# Refining a helical minibinder against a rhodanese domain

The target was a rhodanese domain-containing protein from Cytophagales, and the sequence used may represent a single domain of it.

Target sequence: MSVDATTFDQELKKNRHKGRIILDVRTSREVARGKIPGATVIDYYKRGFKQKLAQLDKNRPIFIYCAAGVRSLWAMRKMKKMGFRYVFNLKYGFEDWRKKNYPFTKPKQ

Starting binder sequence: SSERDEDDLEELEMELAMLLEEFMLELIQSGNGEELAEYAYERIERFAEEIELEEEELEEEEQ

This is the structural model for those sequences.
């Protein structure tokens, strides 16, 4: 389901000990400017994207995001067809997350 | 061939995702774009649902 940053943050905390996967589907250039702490990166535009998603444990809660919410929305729909049981999509992506001052990693200075 | 058709669709999806992501990003970054971003996002969601429904109908007809 697609949720706002407030709900995404709340659900992350609720699932802290349930083997959740935080999935960033942005490019390496985008990720270099910061990501949600603990995020695993699988670039939406790279070859083998769907195959890499299919290798994930479908019973683990998935918290997927991209820059503005489009790539991750489409990826979430594919994951549901693959049999993923719990998928949360960050509506409006990392841009909204950052603007609302939720935590993210920054490049080392 | 069917492999070529699948590659073409996947390529089109990637191109469309790029355009829509850039559009959404511009709306989110603007100081007064929140309501328009919500409207645009809902339209993108409905579009994805319509494609999925059409795919399911085609699959049923092939059965």
């Amino acid at each position: 389901m697609s949720v706002d940053a407030t709900t995404f943050d709340q659900e992350l905390k609720k699932n802290r000990h349930k083997g959740r996967i935080i999935l960033d589907v942005r490019t390496s250039r985008e990720v270099a400017r910061g990501k949600i702490p603990g995020a695993t990166v699988i670039d939406y535009y790279k070859r083998g994207f769907k195959q890499k998603l299919a290798q994930l444990d479908k019973n683990r809660p998935i918290f997927i995001y991209c820059a503005a919410g489009v790539r991750s929305l489409w990826a979430m729909r594919k994951m549901k067809k693959m049999g993923f049981r719990y998928v949360f999509n960050l509506k409006y992506g990392f841009e909204d997350w950052r603007k609302k001052n939720y935590p993210f990693t920054k490049p080392k200075q | 061939s069917s492999e070529r058709d699948e590659d073409d669709l996947e390529e089109l999806e990637m191109e469309l995702a790029m355009l829509l992501e850039e559009f959404m990003l511009e709306l989110i970054q603007s100081g007064n774009g929140e309501e328009l971003a919500e409207y645009a996002y809902e339209r993108i969601e409905r579009f994805a649902e319509e494609i999925e429904l059409e795919e399911e109908e085609l699959e049923e007809e092939e059965q």

The site on the target centred on a loop, C66 to G69, that led into a helix bearing V70, R71, L73 and W74, followed by the basic residues R77, K78 and K81. Target Y44 and Y45 formed one flank, and K91, Y92, E95 and K99 another.

The 63-residue binder met this surface with two helices. In the first, L16, A17 and L20 lay against target W74, E21 reached the central loop, and M24 and I28 touched target Y92. In the second, Y41 and I44 rested on target Y92 and V70 respectively, while glutamates farther along faced target R77 and K81.

All structures and outcomes here came from computation, and none from experiment. Each candidate was compared with the parent sequence, meaning the best design up to that point, and all changes were made in the binder.

## 1. M24E/Q29W

The M24E/Q29W candidate ranked far lower than the parent sequence and was dropped. In the first helix, M24 had rested against target V70 and Y92, and Q29 against target E95. The new complex could not be modelled reliably. Burying a carboxylate in place of methionine may have been costly, or the tryptophan may have been too bulky, but the two effects could not be separated.

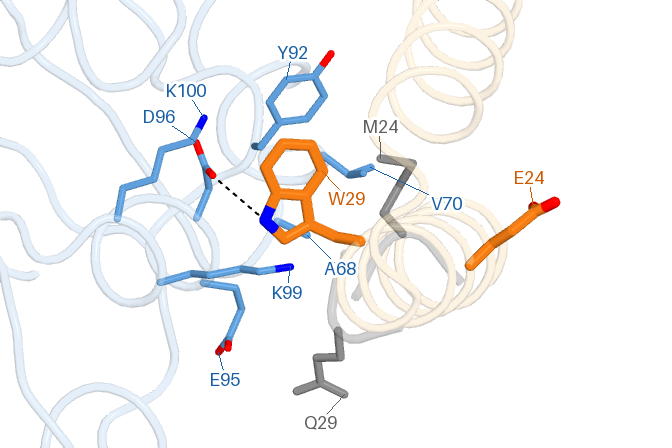
M24E/Q29W near target V70, Y92, E95 and K99, with old side chains in gray, new ones in orange and target residues in blue. These views use one predicted model apiece and draw its polar contacts as dashes; the text follows the consensus of the predictions, so the two can differ.

## 2. E38Y/E49D

With E38Y/E49D, both in the second helix, the ranking hardly moved, and the parent sequence stayed. Y38 leaned on target Y92, which E38 had only grazed, while the shorter D49 gave up the contact with target R77. Binder E34 gained a salt bridge to target K99, but binder L20 and M24 lost touch with target W74 and Y92 respectively. Gains and losses plausibly cancelled.

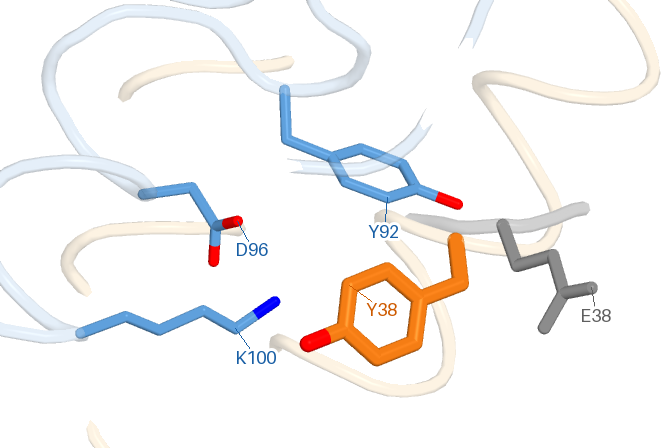
E38Y beside target Y92, D96 and K100.

## 3. M18P/E21D

M18P/E21D scored about level with the parent sequence and was not kept. In the first helix, E21 had hydrogen-bonded to the target backbone from A67 to R71 and formed a salt bridge with R71. Backbone NH groups at the start of a helix generally welcome a carboxylate, and the shorter D21 kept the bonds to target A68, G69 and V70, along with the salt bridge. P18 retained methionine's contact with target Y45 and added Y44 and R71, perhaps offsetting the usual cost of proline in a helix.

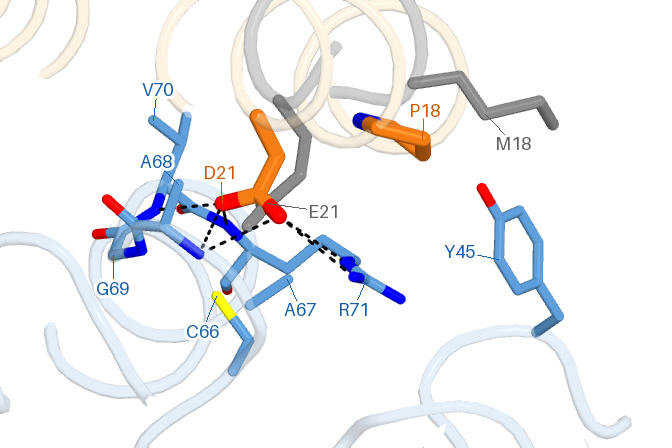
M18P/E21D with target Y45 and the segment from C66 to R71.

## 4. L25A

L25A made no appreciable difference to predicted binding, so leucine remained. This first-helix residue had touched target A68 and E95, whereas alanine only just reached A68. Elsewhere, binder Q29 traded its packing against target E95 for a hydrogen bond, and binder I44 met target W74. The bulk of L25 appeared dispensable.

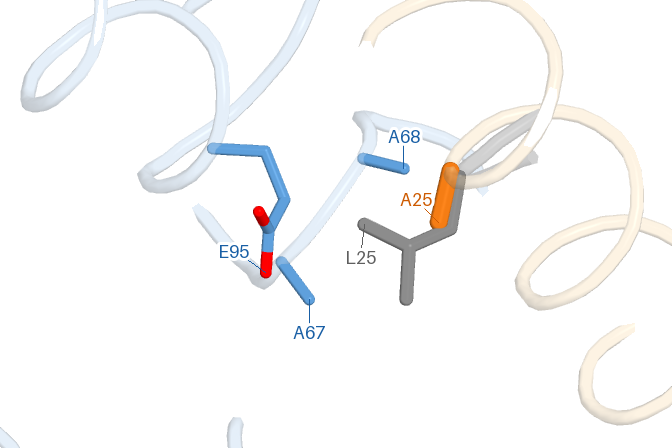
L25A next to target A67, A68 and E95.

## 5. A37L

The A37L candidate outperformed the parent sequence in silico and replaced it. Alanine in the second helix had scarcely reached target Y92, but leucine settled against it. Covering an aromatic side chain with a larger nonpolar group was the likely benefit. Binder E13 also gained a hydrogen bond to target Y44, and binder E38 a salt bridge to target K91.

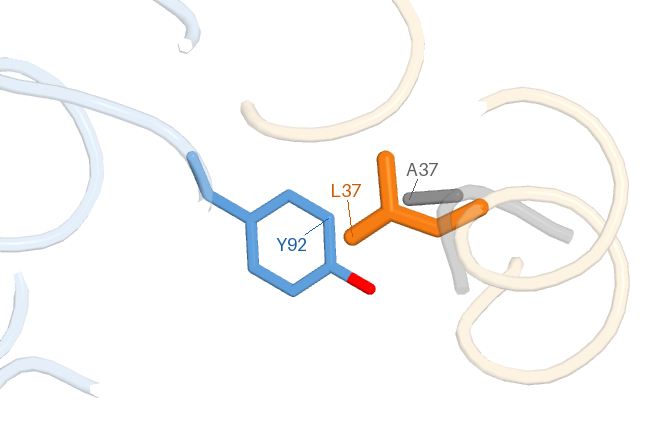
A37L and target Y92.

## 6. E21F

E21F was predicted to bind far more weakly than the parent sequence and was rejected. Glutamate had fitted against target A68, V70 and R71, bonding to the backbone there and pairing with the arginine. No dependable placement emerged for the candidate. A rigid aromatic ring probably could not fit a spot that had accepted glutamate and aspartate.

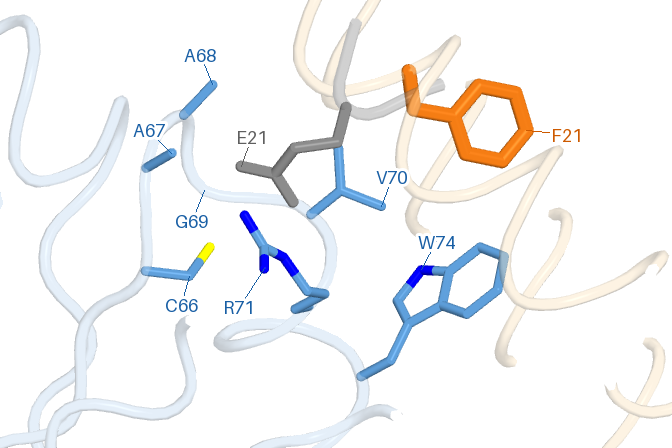
E21F superimposed on the parent sequence's pose, with target C66 to R71 and W74.

## 7. E52D

E52D left the ranking essentially unchanged and was not adopted. Late in the second helix, E52 had lain against target R77 and formed a salt bridge with it. Aspartate bridged to both R77 and K81, although the links from binder E13 to target Y44 and from binder E38 to target K91 disappeared. Either acid seemed to suit this basic patch.

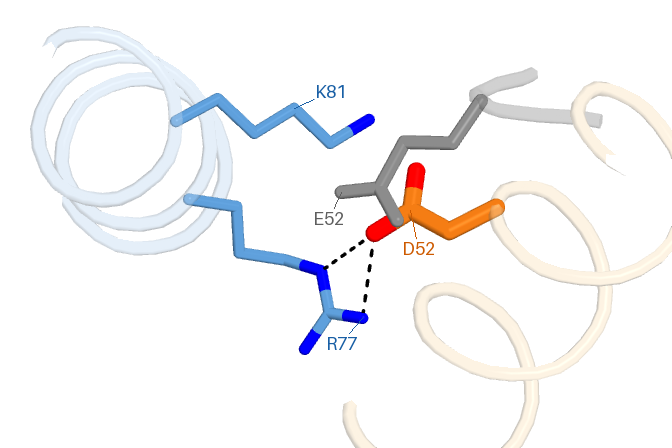
E52D with target R77 and K81.

## 8. Q29S

The Q29S candidate performed much like the parent sequence in silico, and glutamine stayed. Where Q29 had rested against target E95, serine offered it a hydrogen bond. One modest interaction had apparently replaced another of similar worth.

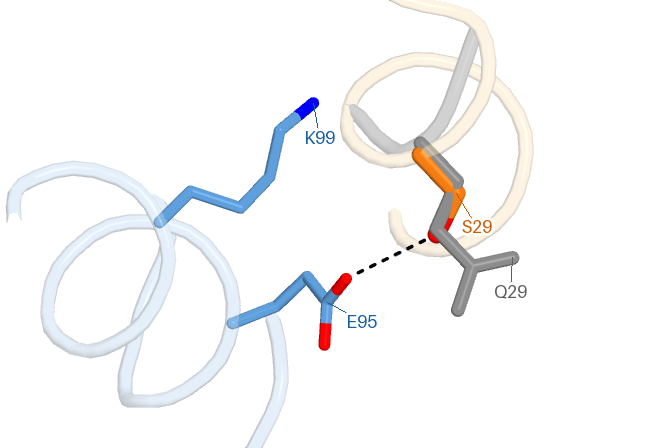
Q29S near target E95 and K99.

## 9. I28D/E38D

I28D/E38D scored below the parent sequence and was discarded. In the first helix, I28 had nestled among target A68, Y92 and E95, with a backbone hydrogen bond to K99. Aspartate exchanged all of this for a salt bridge to K99. D38 preserved glutamate's links to target K91 and Y92, while binder L16 and A17 lost contact with target W74. Lost nonpolar packing was the likeliest cause, though neither change was tested alone.

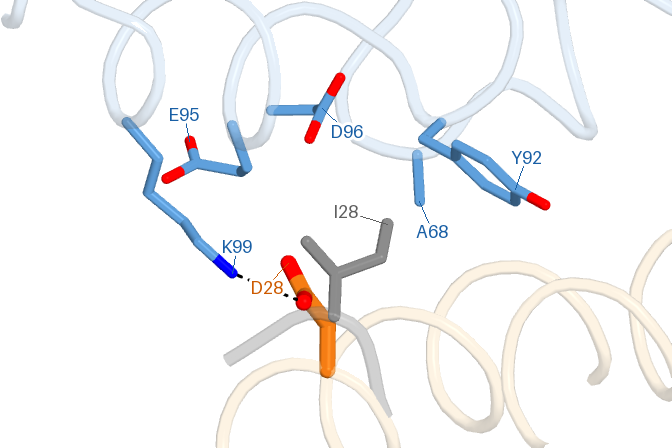
I28D among target A68, Y92, E95 and K99.

## 10. A17K/E52L

The A17K/E52L candidate underperformed by a wide margin in silico and was set aside. The small A17 of the first helix had been tucked against target Y44 and W74, and E52 had paired with target R77. The resulting model was too uncertain to supply new contacts. Lysine may have crowded the aromatic residues, and leucine could not form a salt bridge, so either change or both could have been responsible.

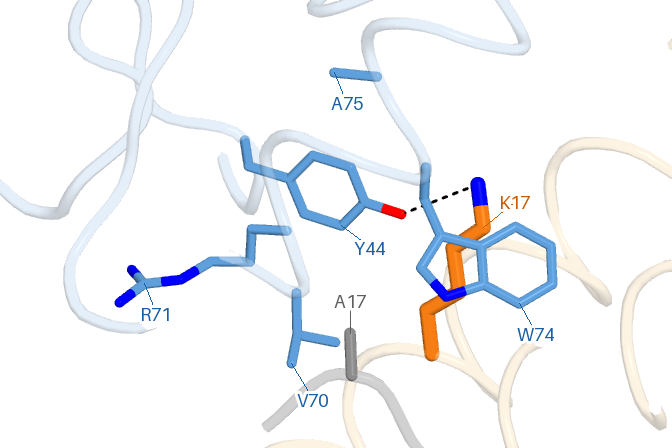
A17K with target Y44, V70, R71 and W74.

## 11. E21Q

E21Q ranked alongside the parent sequence, which was retained. Glutamine still lay against target A68, V70 and R71, but lacked glutamate's backbone hydrogen bonds and salt bridge. The contacts did not explain why that loss cost so little. Taken with the aspartate and phenylalanine results, it suggested that size and shape mattered more here than charge.

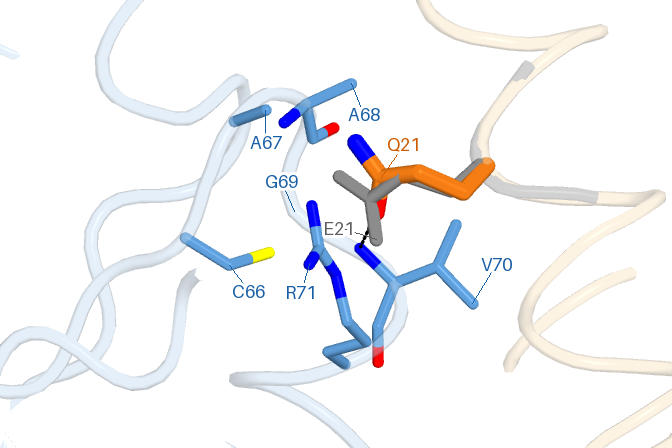
E21Q beside the target segment from C66 to R71.

## 12. L37F

Predicted binding was about the same after L37F, and leucine was kept. Phenylalanine contacted target Y92 as leucine had, and binder E38 also settled against that tyrosine, but binder M24 and Y41 lost their packing on it. The larger ring seemed to redistribute contact around Y92 without a net gain.

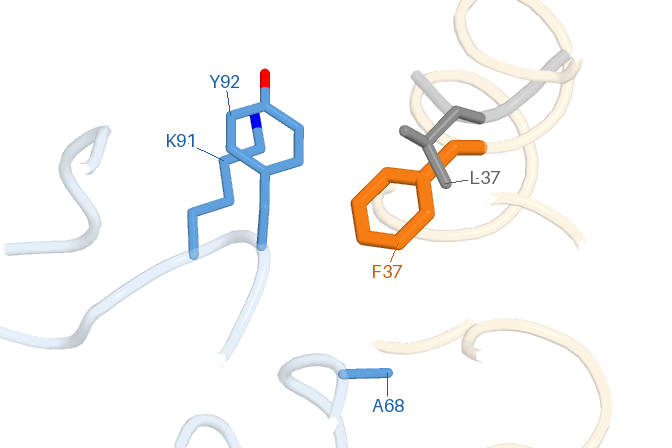
L37F near target A68, K91 and Y92.

## 13. E21P

E21P scored far below the parent sequence and went no further. Glutamate had reached into the target's loop and the start of the adjoining helix, whereas the proline candidate could not be placed with confidence. Proline lacks the reach and polar tip of glutamate, aspartate and glutamine, and it may also have distorted the first helix here. Its tolerance at binder position 18 did not extend to position 21.

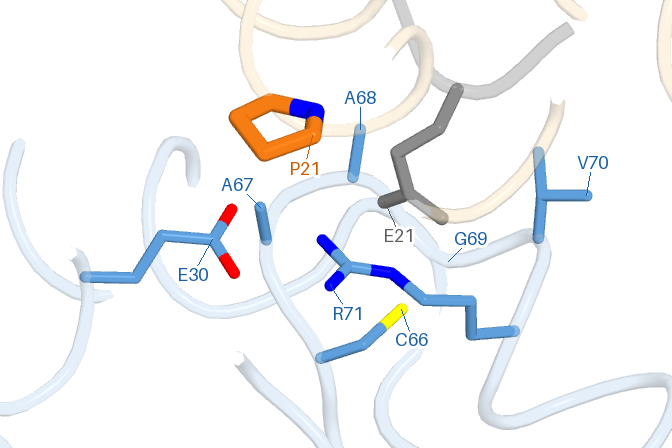
E21P overlaid on the parent sequence's pose, with target C66 to R71.

## 14. A48G

A48G was predicted to bind more tightly and became the parent sequence, with A37L already in place. Alanine in the second helix had pressed on target W74, while glycine only brushed W74 and R77. Binder E21 gained contact with target A67, and binder E49 with target R77. Glycine usually destabilizes a helix, but removing the methyl group may have let neighbouring residues seat more closely.

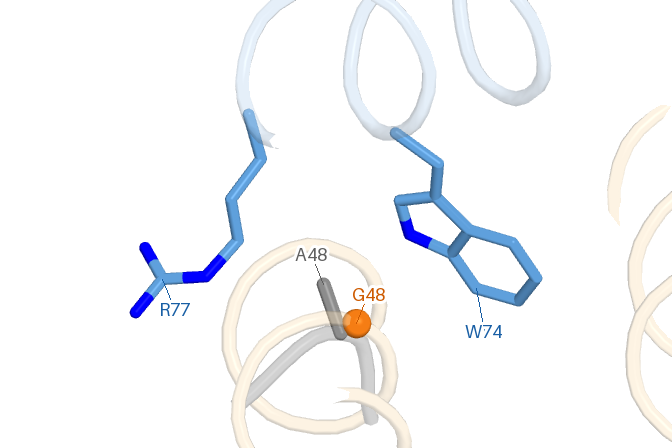
A48G next to target W74 and R77.

## 15. E45A/F47I

The E45A/F47I candidate ranked higher than the parent sequence, and both second-helix changes were carried forward. Isoleucine made steady contact with target W74, which F47 had only skimmed. A45 kept little of glutamate's contact with target L73, and binder E52 lost its salt bridge to target R77. A better fit against the tryptophan could have helped, as could removing a charge beside the leucine, but neither change was isolated.

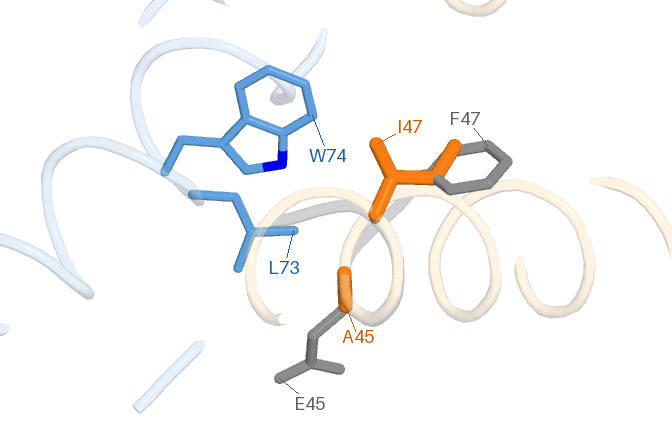
E45A/F47I with target L73 and W74.

## 16. E52D

Tried on the updated parent sequence, E52D again scored about the same and was left out. E52 now lay against target K81 and paired with it, whereas aspartate formed salt bridges with R77, K78 and K81. Binder E13 lost its hydrogen bond to target Y44. Surface ion pairs compete with water, which may explain why the extra ones brought no clear gain.

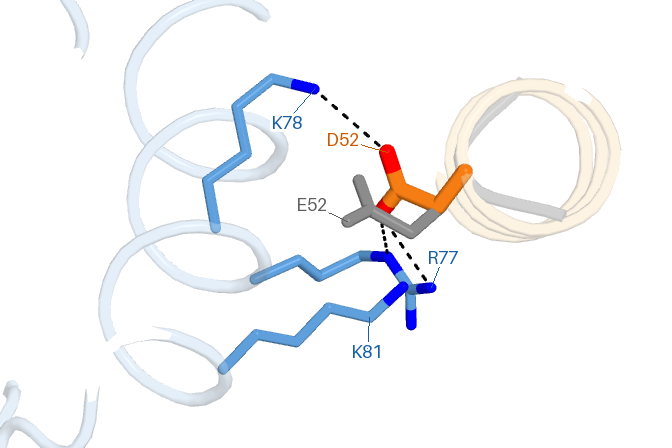
E52D among target R77, K78 and K81.

## 17. Q29N

Q29N roughly tied with the parent sequence in silico and did not replace it. Asparagine preserved the contact with target E95 and added hydrogen bonds to E95 and K99. As with serine, new hydrogen bonds from this position seemed to be worth little.

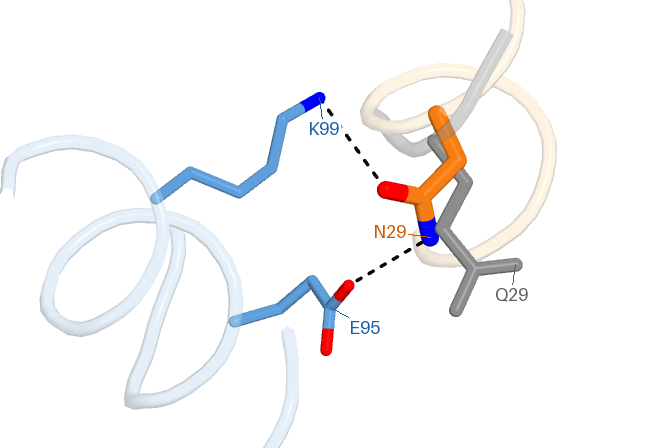
Q29N beside target E95 and K99.

## 18. M14L/E52D

M14L/E52D ranked neither clearly higher nor lower, so the parent sequence stood. In the first helix, leucine touched target Y44 where methionine had touched Y45. D52 paired with target R77 and K78 in place of K81. Both changes appeared to swap one partner for a chemically similar one.

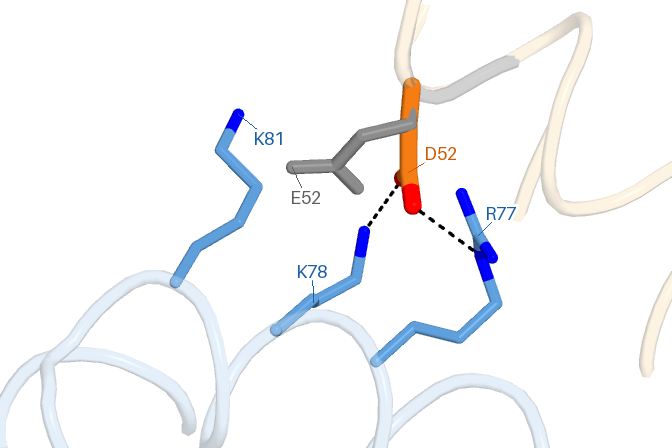
E52D near target R77, K78 and K81.

## What the predictions favored

The best design combined A37L/E45A/F47I/A48G. It ranked far higher than the starting binder, and its interface was modelled with confidence.

Best binder sequence: SSERDEDDLEELEMELAMLLEEFMLELIQSGNGEELLEYAYERIARIGEEIELEEEELEEEEQ

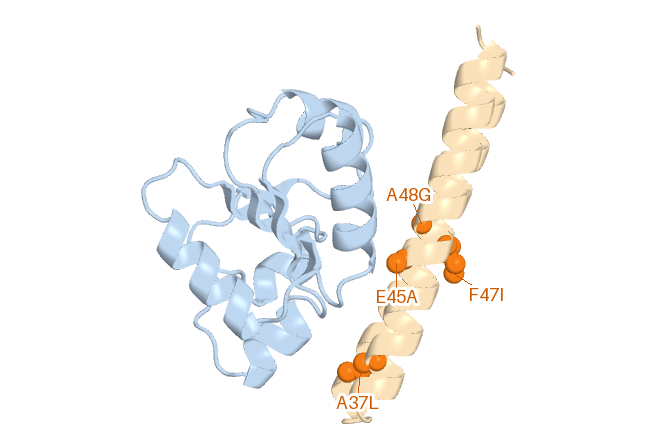
The whole final complex, with the target in pale blue, the binder in pale orange and the side chains that differ from the start as orange spheres.

The predictions favored well-fitted nonpolar packing around target W74 and Y92. Binder L16, A17, L20, I44, I47 and I51 gathered around the tryptophan, while M24, I28, L37 and Y41 covered the tyrosine. At binder position 37, leucine ranked above alanine and phenylalanine added nothing further. Position 48 preferred glycine to alanine, and A45 and I47 were favored as a pair.

Against the target's central loop, binder position 21 suited a modestly sized polar side chain: glutamate, glutamine or, alongside M18P, aspartate. Position 52 accepted either acid opposite the target's basic patch, and position 29 accepted glutamine, serine or asparagine. Additional polar contacts from those two positions did not improve predicted binding.

The clearest things to avoid were phenylalanine and proline at binder position 21. The predictions also disfavored candidates that put a charge at the nonpolar positions 17, 24 or 28, although each carried a second change, so Q29W, E52L and E38D could not be cleared of a share in those losses.